Nanobody substitutions against bacterial shikimate kinase

Target, shikimate kinase: MKREVKNMNIFLVGYRCSGKTSVGKTLARKLHRPFADADEELVRENNMSISDMVAQHGWDYFRQQERAVIRQLSSFDNYVIATGGGAILNPDNITDMKNSGFVVWLKATARTIRYRILLDKITETQRPALTDKGLLEEIEDLLAIRNPLYEKAMDMSVETDTPDADGICDIILKNFKTG

Starting nanobody, numbered sequentially along the chain: DVQLVESGGGLVQAGGSLRVSCAASGRTSIIFSMGWFRQAPGKEREFVAAISGSGGNTYYADSVKGRFTISRDSAKNTVYLQMNSLKPEDTAVYYCAARRPGVDKGRDDPEGYDYWGQGTQVTVSS

Predicted structure:
Amino acid sequence: MKREVKNMNIFLVGYRCSGKTSVGKTLARKLHRPFADADEELVRENNMSISDMVAQHGWDYFRQQERAVIRQLSSFDNYVIATGGGAILNPDNITDMKNSGFVVWLKATARTIRYRILLDKITETQRPALTDKGLLEEIEDLLAIRNPLYEKAMDMSVETDTPDADGICDIILKNFKTG
Amino acid sequence: DVQLVESGGGLVQAGGSLRVSCAASGRTSIIFSMGWFRQAPGKEREFVAAISGSGGNTYYADSVKGRFTISRDSAKNTVYLQMNSLKPEDTAVYYCAARRPGVDKGRDDPEGYDYWGQGTQVTVSS
């Protein structure tokens, strides 16, 4: 049985650096709802970063843990939940999100995502050995695979290339309340 | 809301064993993970063990690793702490705690837990 709109969670899906955390926190504040980030819950549960988790235990372990966290978060009500960029790779996650909440795809172009990734890496010192051009192609390749899955999961999408968390949240709220 | 009730504390000789329990009631569907903390008189509350709801992962403080085992019975909404090879320094009030997701504190930080029981005394005599 699907939940009523008033009790539904709001899930944010989208590729890394698409604005899920900033939009998610702003949305939760406007709705007076709690906010959770599935990746942050994984980090807290395992007491290690996702990169360390993958290095020490492998991708299969990470995806199993991600599956378990999303299943558990889907059993809550009235949360705003940000998910990892690859969460939609497991169709059981899509099923749980759609059954327990309203799913918003935060879209950004590959160029915007690349720009945001590069800003983060500049502040972390060492740059990758590859050029900026190679990163854009990697992002485009991953988006080609993942965008159909985000579209399948979503109830709506919003472009986030222009950083305006309040405006983006207003669009989400208008569509969430009207169905 | 969530109510946590500990039981099973008592007096035990050093080297002995004791099992404490924590029964959760109320809106238990909002519990993300549960843990045990302990507090000796005049000391800060310290982490003992935690168990996740998502994957059955368990975590232990170094001082109890290998001697204590945390487990849960999801059907009864009950978490257990089996304490073996008890030492006088294990003497404390043992508190059960539960946390919701989204709190920006680690599993070993008492400030990360929203719900607490009233505690059960464990006393280990030499």

All structures and changes in binding reported here were predicted by computation, not measured.

Mutant 1. Arg107Gly removed a long, basic side chain from the binder's CDR3. The starting design could not be placed reliably on the target, so Arg107 had no assignable contacts. The substitution was predicted to make the binder bind about as before. Its placement remained uncertain, and the starting design stayed the current lead.

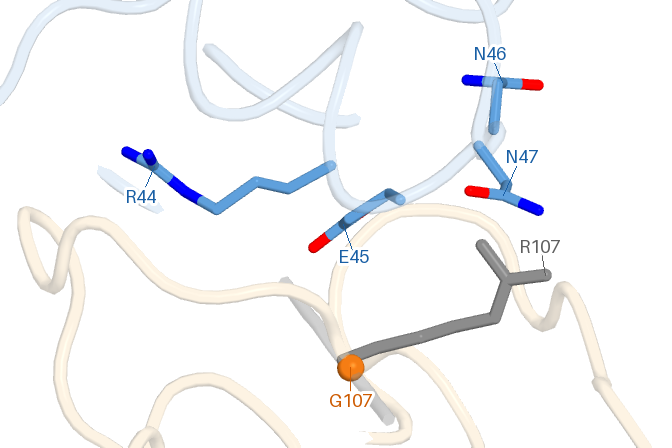
Arg107Gly near target Arg44, Glu45 and Asn47, with the old side chain gray, the new one orange and target residues blue. Each close-up shows one of several predicted models, with close polar atoms joined by dashes; the text goes by what most predictions agree on, which may be fewer bonds.

Mutant 2. Ser52Arg replaced a small CDR2 residue, likewise without assignable contacts. In the model, this appeared to leave the binder far better at binding, and the mutant became the current lead. A defined complex emerged, in which Arg52 formed a salt bridge with target Glu45, hydrogen-bonded to Gln65 and lay against Gln72. Arginine's reach and charge probably let it tie together helical residues that serine could not span.

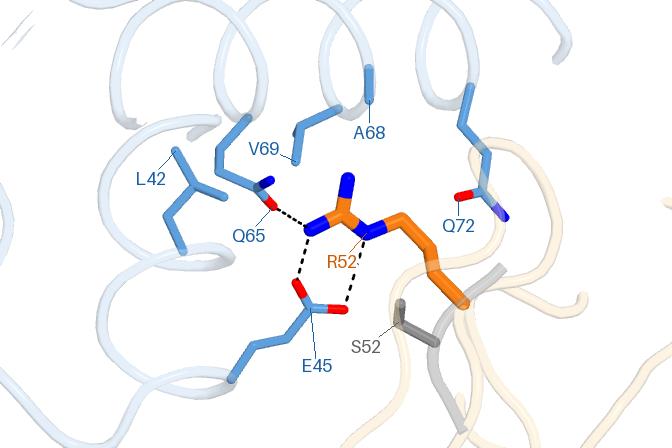
Ser52Arg with target Glu45, Gln65 and Gln72.

Mutant 3. Tyr59Phe removed the hydroxyl from a CDR2 residue that rested against target Glu45 and hydrogen-bonded to it. Predicted binding was essentially unaltered, and the substitution was not kept. Phe59 retained the packing without the hydrogen bond, suggesting that the ring mattered more than the hydroxyl.

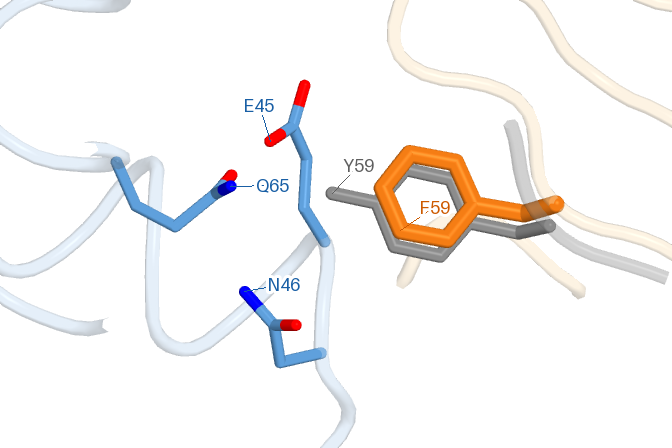
Tyr59Phe with target Glu45, Asn46 and Gln65.

Mutant 4. Phe32Gln changed a CDR1 residue nestled among target Glu41, Val69, Gln72, Leu73 and Phe76, with a backbone hydrogen bond to Gln72. The computed call was far worse, and the current lead stood. The mutant had no dependable binding position. A flexible, polar amide was probably a poor replacement for an aromatic ring on this largely hydrophobic patch.

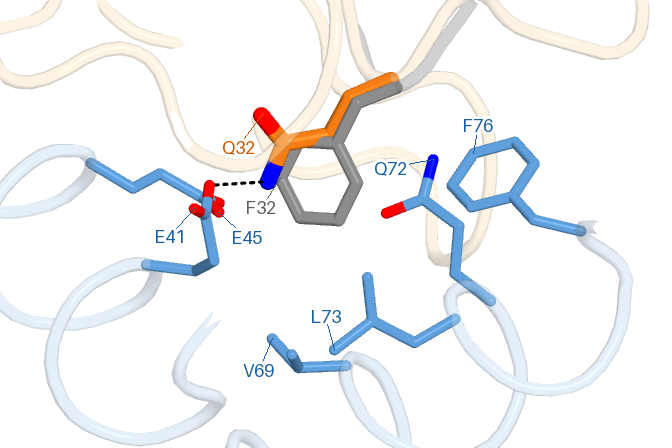
Phe32Gln with target Val69, Gln72, Leu73 and Phe76.

Mutant 5. Pro101Met altered a CDR3 residue that sat against target Leu73, Phe76 and the strand residue Tyr79. It was predicted to make the binder bind far worse and was dropped. The model no longer settled on a complex. Since methionine is also hydrophobic, the loss may have reflected proline's compact shape or its restraint of the loop.

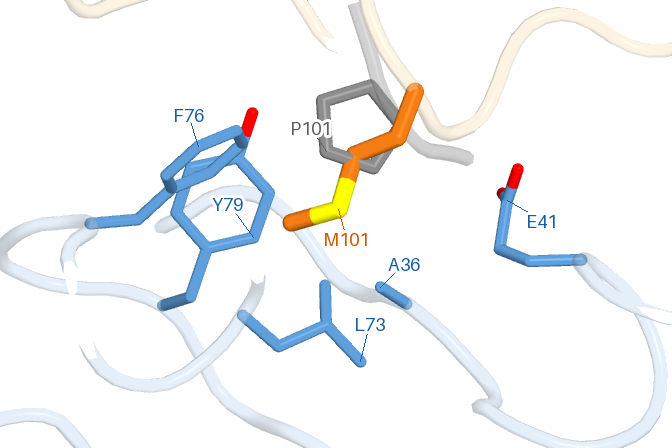
Pro101Met with target Leu73, Phe76 and Tyr79.

Mutant 6. Ile30Lys put a charge at a CDR1 position that only grazed target Phe76. In the model, it appeared to leave the binder better at binding, and it was carried into the current lead alongside Arg52. Lys30 made the same marginal contact, so the contacts did not explain the gain.

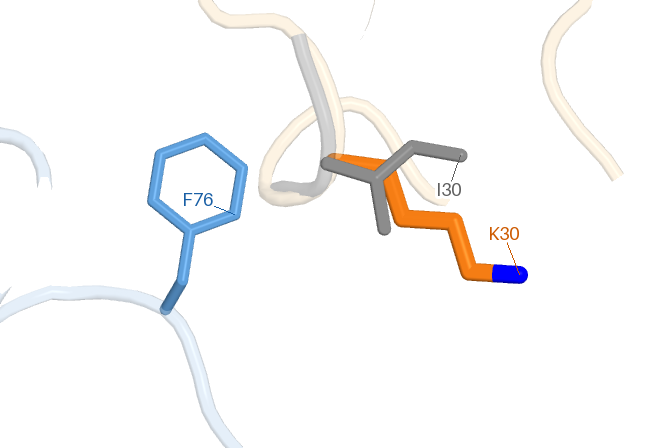
Ile30Lys beside target Phe76.

Mutant 7. Tyr59His/Pro101Leu/Arg107Ala changed Tyr59, which engaged target Glu45, and Pro101, which lay on Leu73, Phe76 and Tyr79. It also shortened Arg107, which in the current lead leaned on Glu45 and hydrogen-bonded to its backbone. The combination sharply reduced predicted binding and was set aside. No reliable complex remained. Losing the proline was a plausible cause, given mutant 5, but the three effects could not be separated.

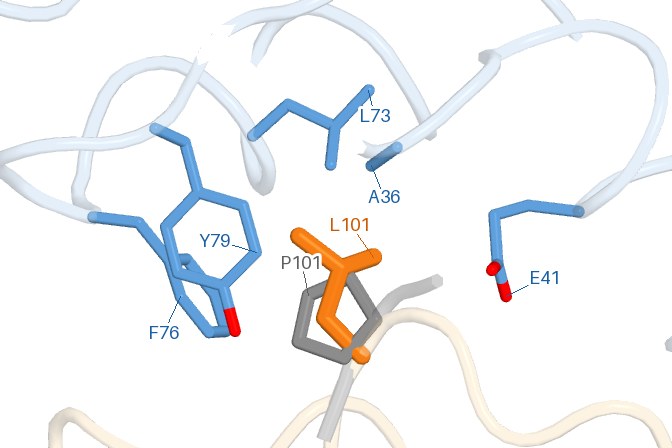
Pro101Leu with target Leu73, Phe76 and Tyr79.

Mutant 8. Asn57Gln/Tyr59Phe/Arg99Tyr altered Asn57 in CDR2, hydrogen-bonded to target Gln65; Tyr59, in contact with Glu45; and Arg99 in CDR3, close to the like charge of target Arg44. The computed call was better, and all three entered the current lead. Gln57 kept the hydrogen bond and added packing against Gln65, Phe59 contacted Glu45 and Asn46, and Tyr99 lay against Arg44. Elsewhere, binder Phe32 reached Glu45. Target Arg44 gained a backbone hydrogen bond with Lys105 and contact with Arg107, while losing its backbone hydrogen bond with Val103 and salt bridge with Asp104. Relief of charge repulsion and glutamine's extra reach were both plausible contributors, although neither was isolated; Tyr59Phe alone had been neutral.

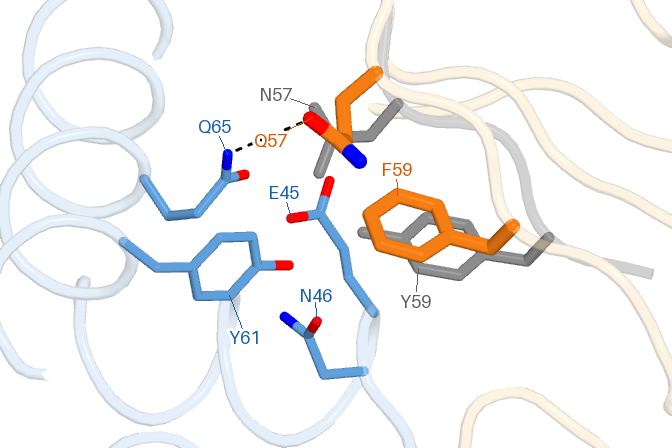
Tyr59Phe and Asn57Gln with target Glu45, Asn46, Tyr61 and Gln65.

Mutant 9. Arg52Ser/Phe59Tyr/Arg107Leu reverted Arg52, the partner of target Glu45, Gln65 and Gln72, and Phe59, which contacted Glu45 and Asn46. It also replaced Arg107, now lying along Arg44, Glu45 and Asn47. The set was predicted to make the binder bind far worse and was not adopted. Its position on the target became uncertain, as in the earlier Ser52 designs. That made the loss of Arg52 a likely cause, though the other changes may have contributed.

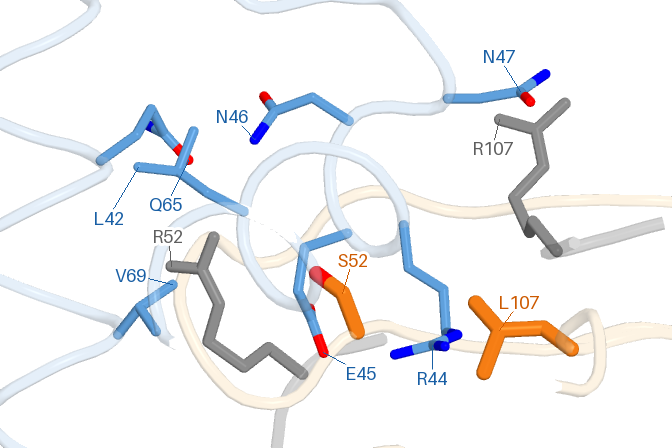
Arg52Ser and Arg107Leu with target Arg44, Glu45, Asn47 and Gln65.

Mutant 10. Tyr99Trp enlarged the CDR3 ring resting on target Arg44. In the model, this appeared to leave the binder worse at binding, so Tyr99 was retained. Trp99 still met Arg44 and also reached Glu45. The added contact did not account for the decline, though the bulkier indole may have fitted less comfortably.

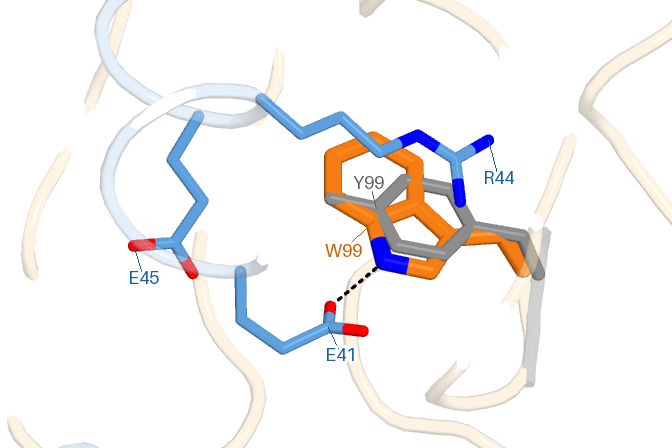
Tyr99Trp with target Glu41, Arg44 and Glu45.

Mutant 11. Arg52Gly/Tyr99Arg/Arg107Pro replaced the salt-bridging Arg52, the Tyr99 ring on target Arg44, and Arg107, with its hydrogen bond to the Glu45 backbone. Together they greatly reduced predicted binding, and none was kept. The mutant could not be placed with confidence. Loss of the salt bridge, renewed repulsion from Arg44 and a constrained CDR3 backbone could each have played a part.

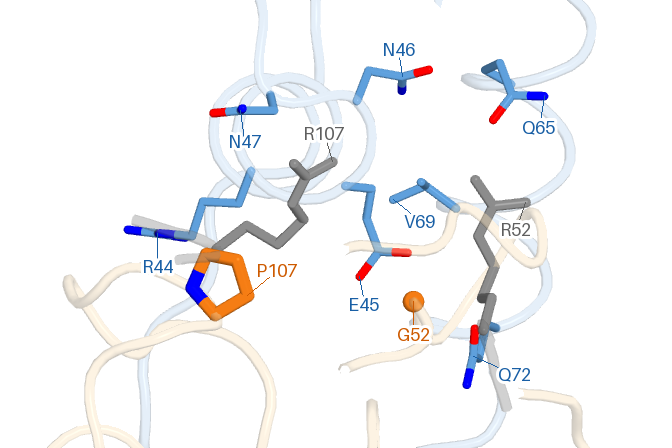
Arg52Gly and Arg107Pro with target Arg44, Glu45, Gln65 and Gln72.

Mutant 12. Phe59Glu put an acid in place of the ring that contacted target Glu45 and Asn46. The computed call was far worse, leaving the current lead unchanged. Glu59 scarcely reached Glu45, and its neighbors rearranged. Binder Arg52 left Gln72 and pressed against Glu45, Gln57 abandoned Gln65 for the Glu45 backbone, and Tyr99 hydrogen-bonded to Glu45. These new bonds apparently could not offset the lost ring packing and the likely repulsion between glutamates.

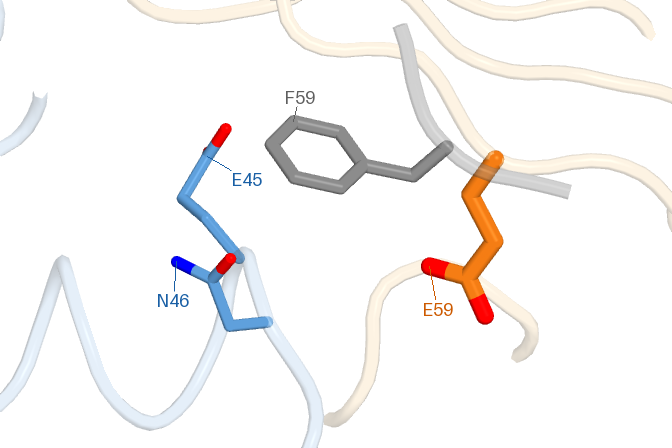
Phe59Glu with target Glu45 and Asn46.

Mutant 13. Phe59Met/Asp108Gly/Gly112Val changed the ring on target Glu45 and Asn46 along with two CDR3 residues: Asp108, hydrogen-bonded to Asn47, and Gly112, whose backbone bonded to Arg44. The substitutions were predicted to make the binder bind far worse and were discarded. No trustworthy complex was obtained. Moving glycine from one loop position to another may have reshaped CDR3, but the loss of the ring or of the Asp108 side chain could also have mattered.

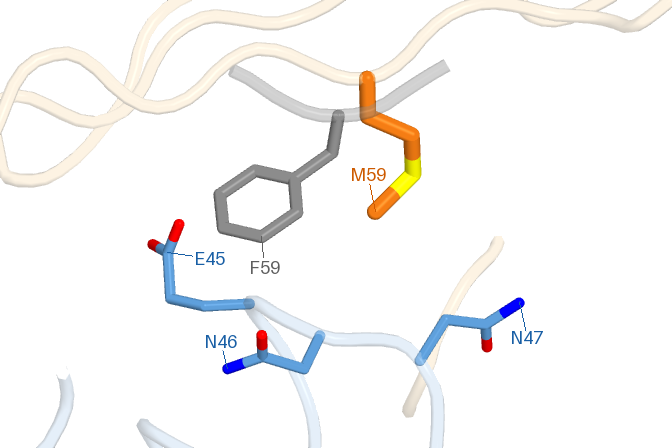
Phe59Met with target Glu45, Asn46 and Asn47.

Mutant 14. Arg52Lys/Phe59Leu/Gly106Thr altered Arg52 and Phe59, both engaged with target Glu45, and Gly106, a CDR3 residue that only brushed Arg44. In the model, they appeared to leave the binder far worse at binding, and the current lead was retained. Lys52 still hydrogen-bonded to Gln65 and touched Glu45, but without the salt bridge. Leu59 only skimmed Asn47, and Thr106 remained marginal. Binder Phe32 lost Glu41 and Val69, Gln57 switched its hydrogen bond from Gln65 to Tyr61, and Ser54 picked up Ala68 and Gln72. The binder seemed to have shifted, suggesting that charge and hydrophobicity alone did not preserve the fit, though no single substitution could be blamed.

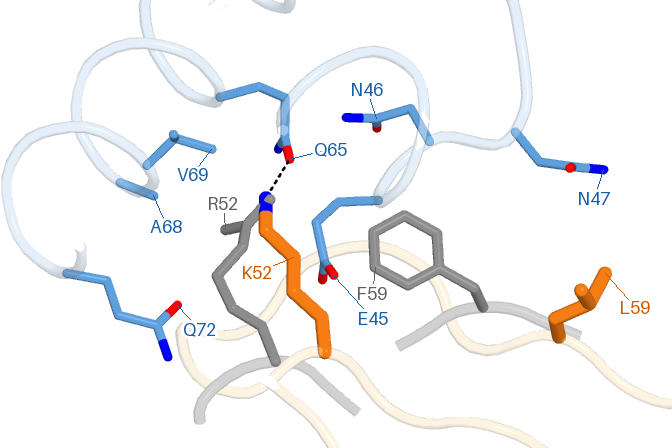
Arg52Lys and Phe59Leu with target Glu45, Asn47, Gln65 and Gln72.

Mutant 15. Ser29Tyr/Gly106Leu/Tyr113Asp changed three peripheral residues: Ser29 in CDR1, at the edge of target Phe76, and Gly106 and Tyr113 in CDR3, both at the edge of Arg44. Predicted binding fell steeply, and the mutant was not taken forward. It had no reliable placement, which such faint original contacts did not explain. Gly106 or Tyr113 may have supported the loop's conformation.

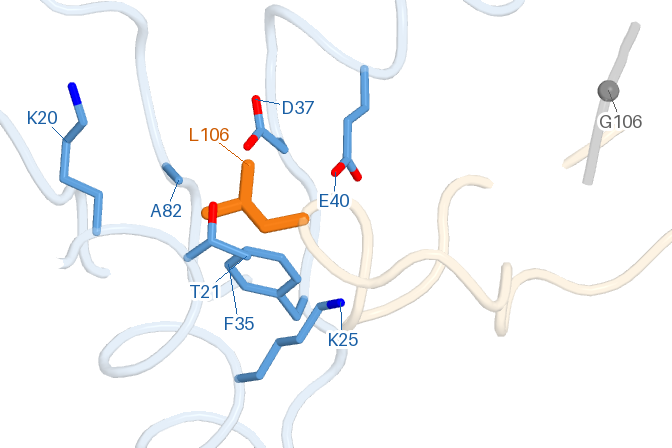
Gly106Leu, with the mutant overlaid on the earlier design's pose and target Lys20, Thr21, Lys25 and Asp37 drawn.

Mutant 16. Gly106Pro/Arg107Asp/Tyr113Gln again changed the two residues bordering target Arg44, together with Arg107, which lay along Arg44, Glu45 and Asn47. The computed call was far worse, and the substitutions were not kept. The model found no convincing complex. Proline may have distorted CDR3 and aspartate may have been repelled by Glu45, but neither was tested alone.

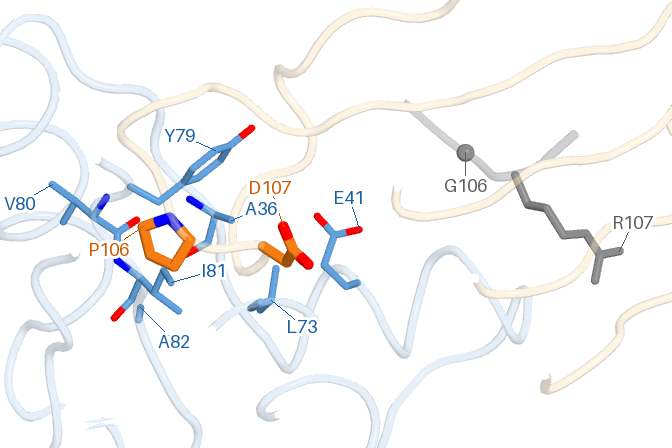
Arg107Asp and Gly106Pro, with the mutant overlaid on the earlier design's pose and target Glu41, Leu73 and Tyr79 drawn.

The best design overall was mutant 8, carrying Ile30Lys/Ser52Arg/Asn57Gln/Tyr59Phe/Arg99Tyr. It had a confidently modelled interface and was predicted to bind far better than the starting design.

Final sequence: DVQLVESGGGLVQAGGSLRVSCAASGRTSKIFSMGWFRQAPGKEREFVAAIRGSGGQTFYADSVKGRFTISRDSAKNTVYLQMNSLKPEDTAVYYCAAYRPGVDKGRDDPEGYDYWGQGTQVTVSS

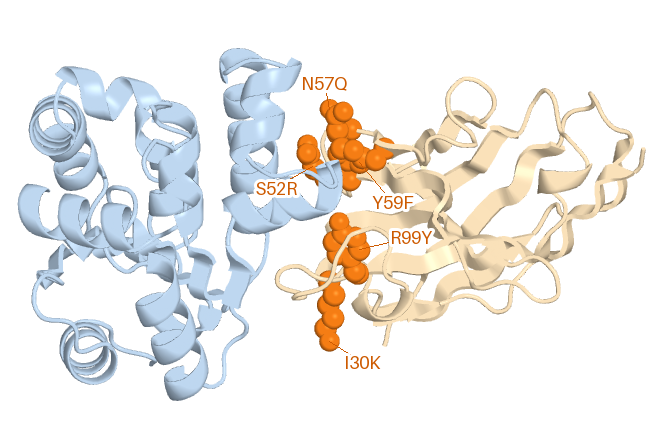
The final complex, with the target pale blue, the binder pale orange and the side chains that differ from the start as orange spheres.

The predictions favored a binder that covered the target's hydrophobic patch around Val69, Leu73, Phe76 and Tyr79 with an aromatic ring at position 32 and proline at 101. Beside that patch, they favored arginine at 52 to link target Glu45 and Gln65, and phenylalanine or tyrosine at 59 against Glu45. Glutamine at 57 and tyrosine at 99, facing target Gln65 and Arg44, were favored as part of a set. Lysine at 30 helped for reasons the contacts did not reveal.

The binder's CDR3 also gripped target Glu41, Arg44, Glu45 and Asn47 through backbone hydrogen bonds and the side chains of Val103, Arg107 and Asp108. Mutants changing Gly106, Arg107, Asp108, Gly112 or Tyr113 in that complex all fared poorly, though always with other substitutions present, so the predictions tentatively favored leaving this stretch intact. The clearest changes to avoid were glutamine at 32, methionine at 101, an acid at 59 and, less severely, tryptophan at 99.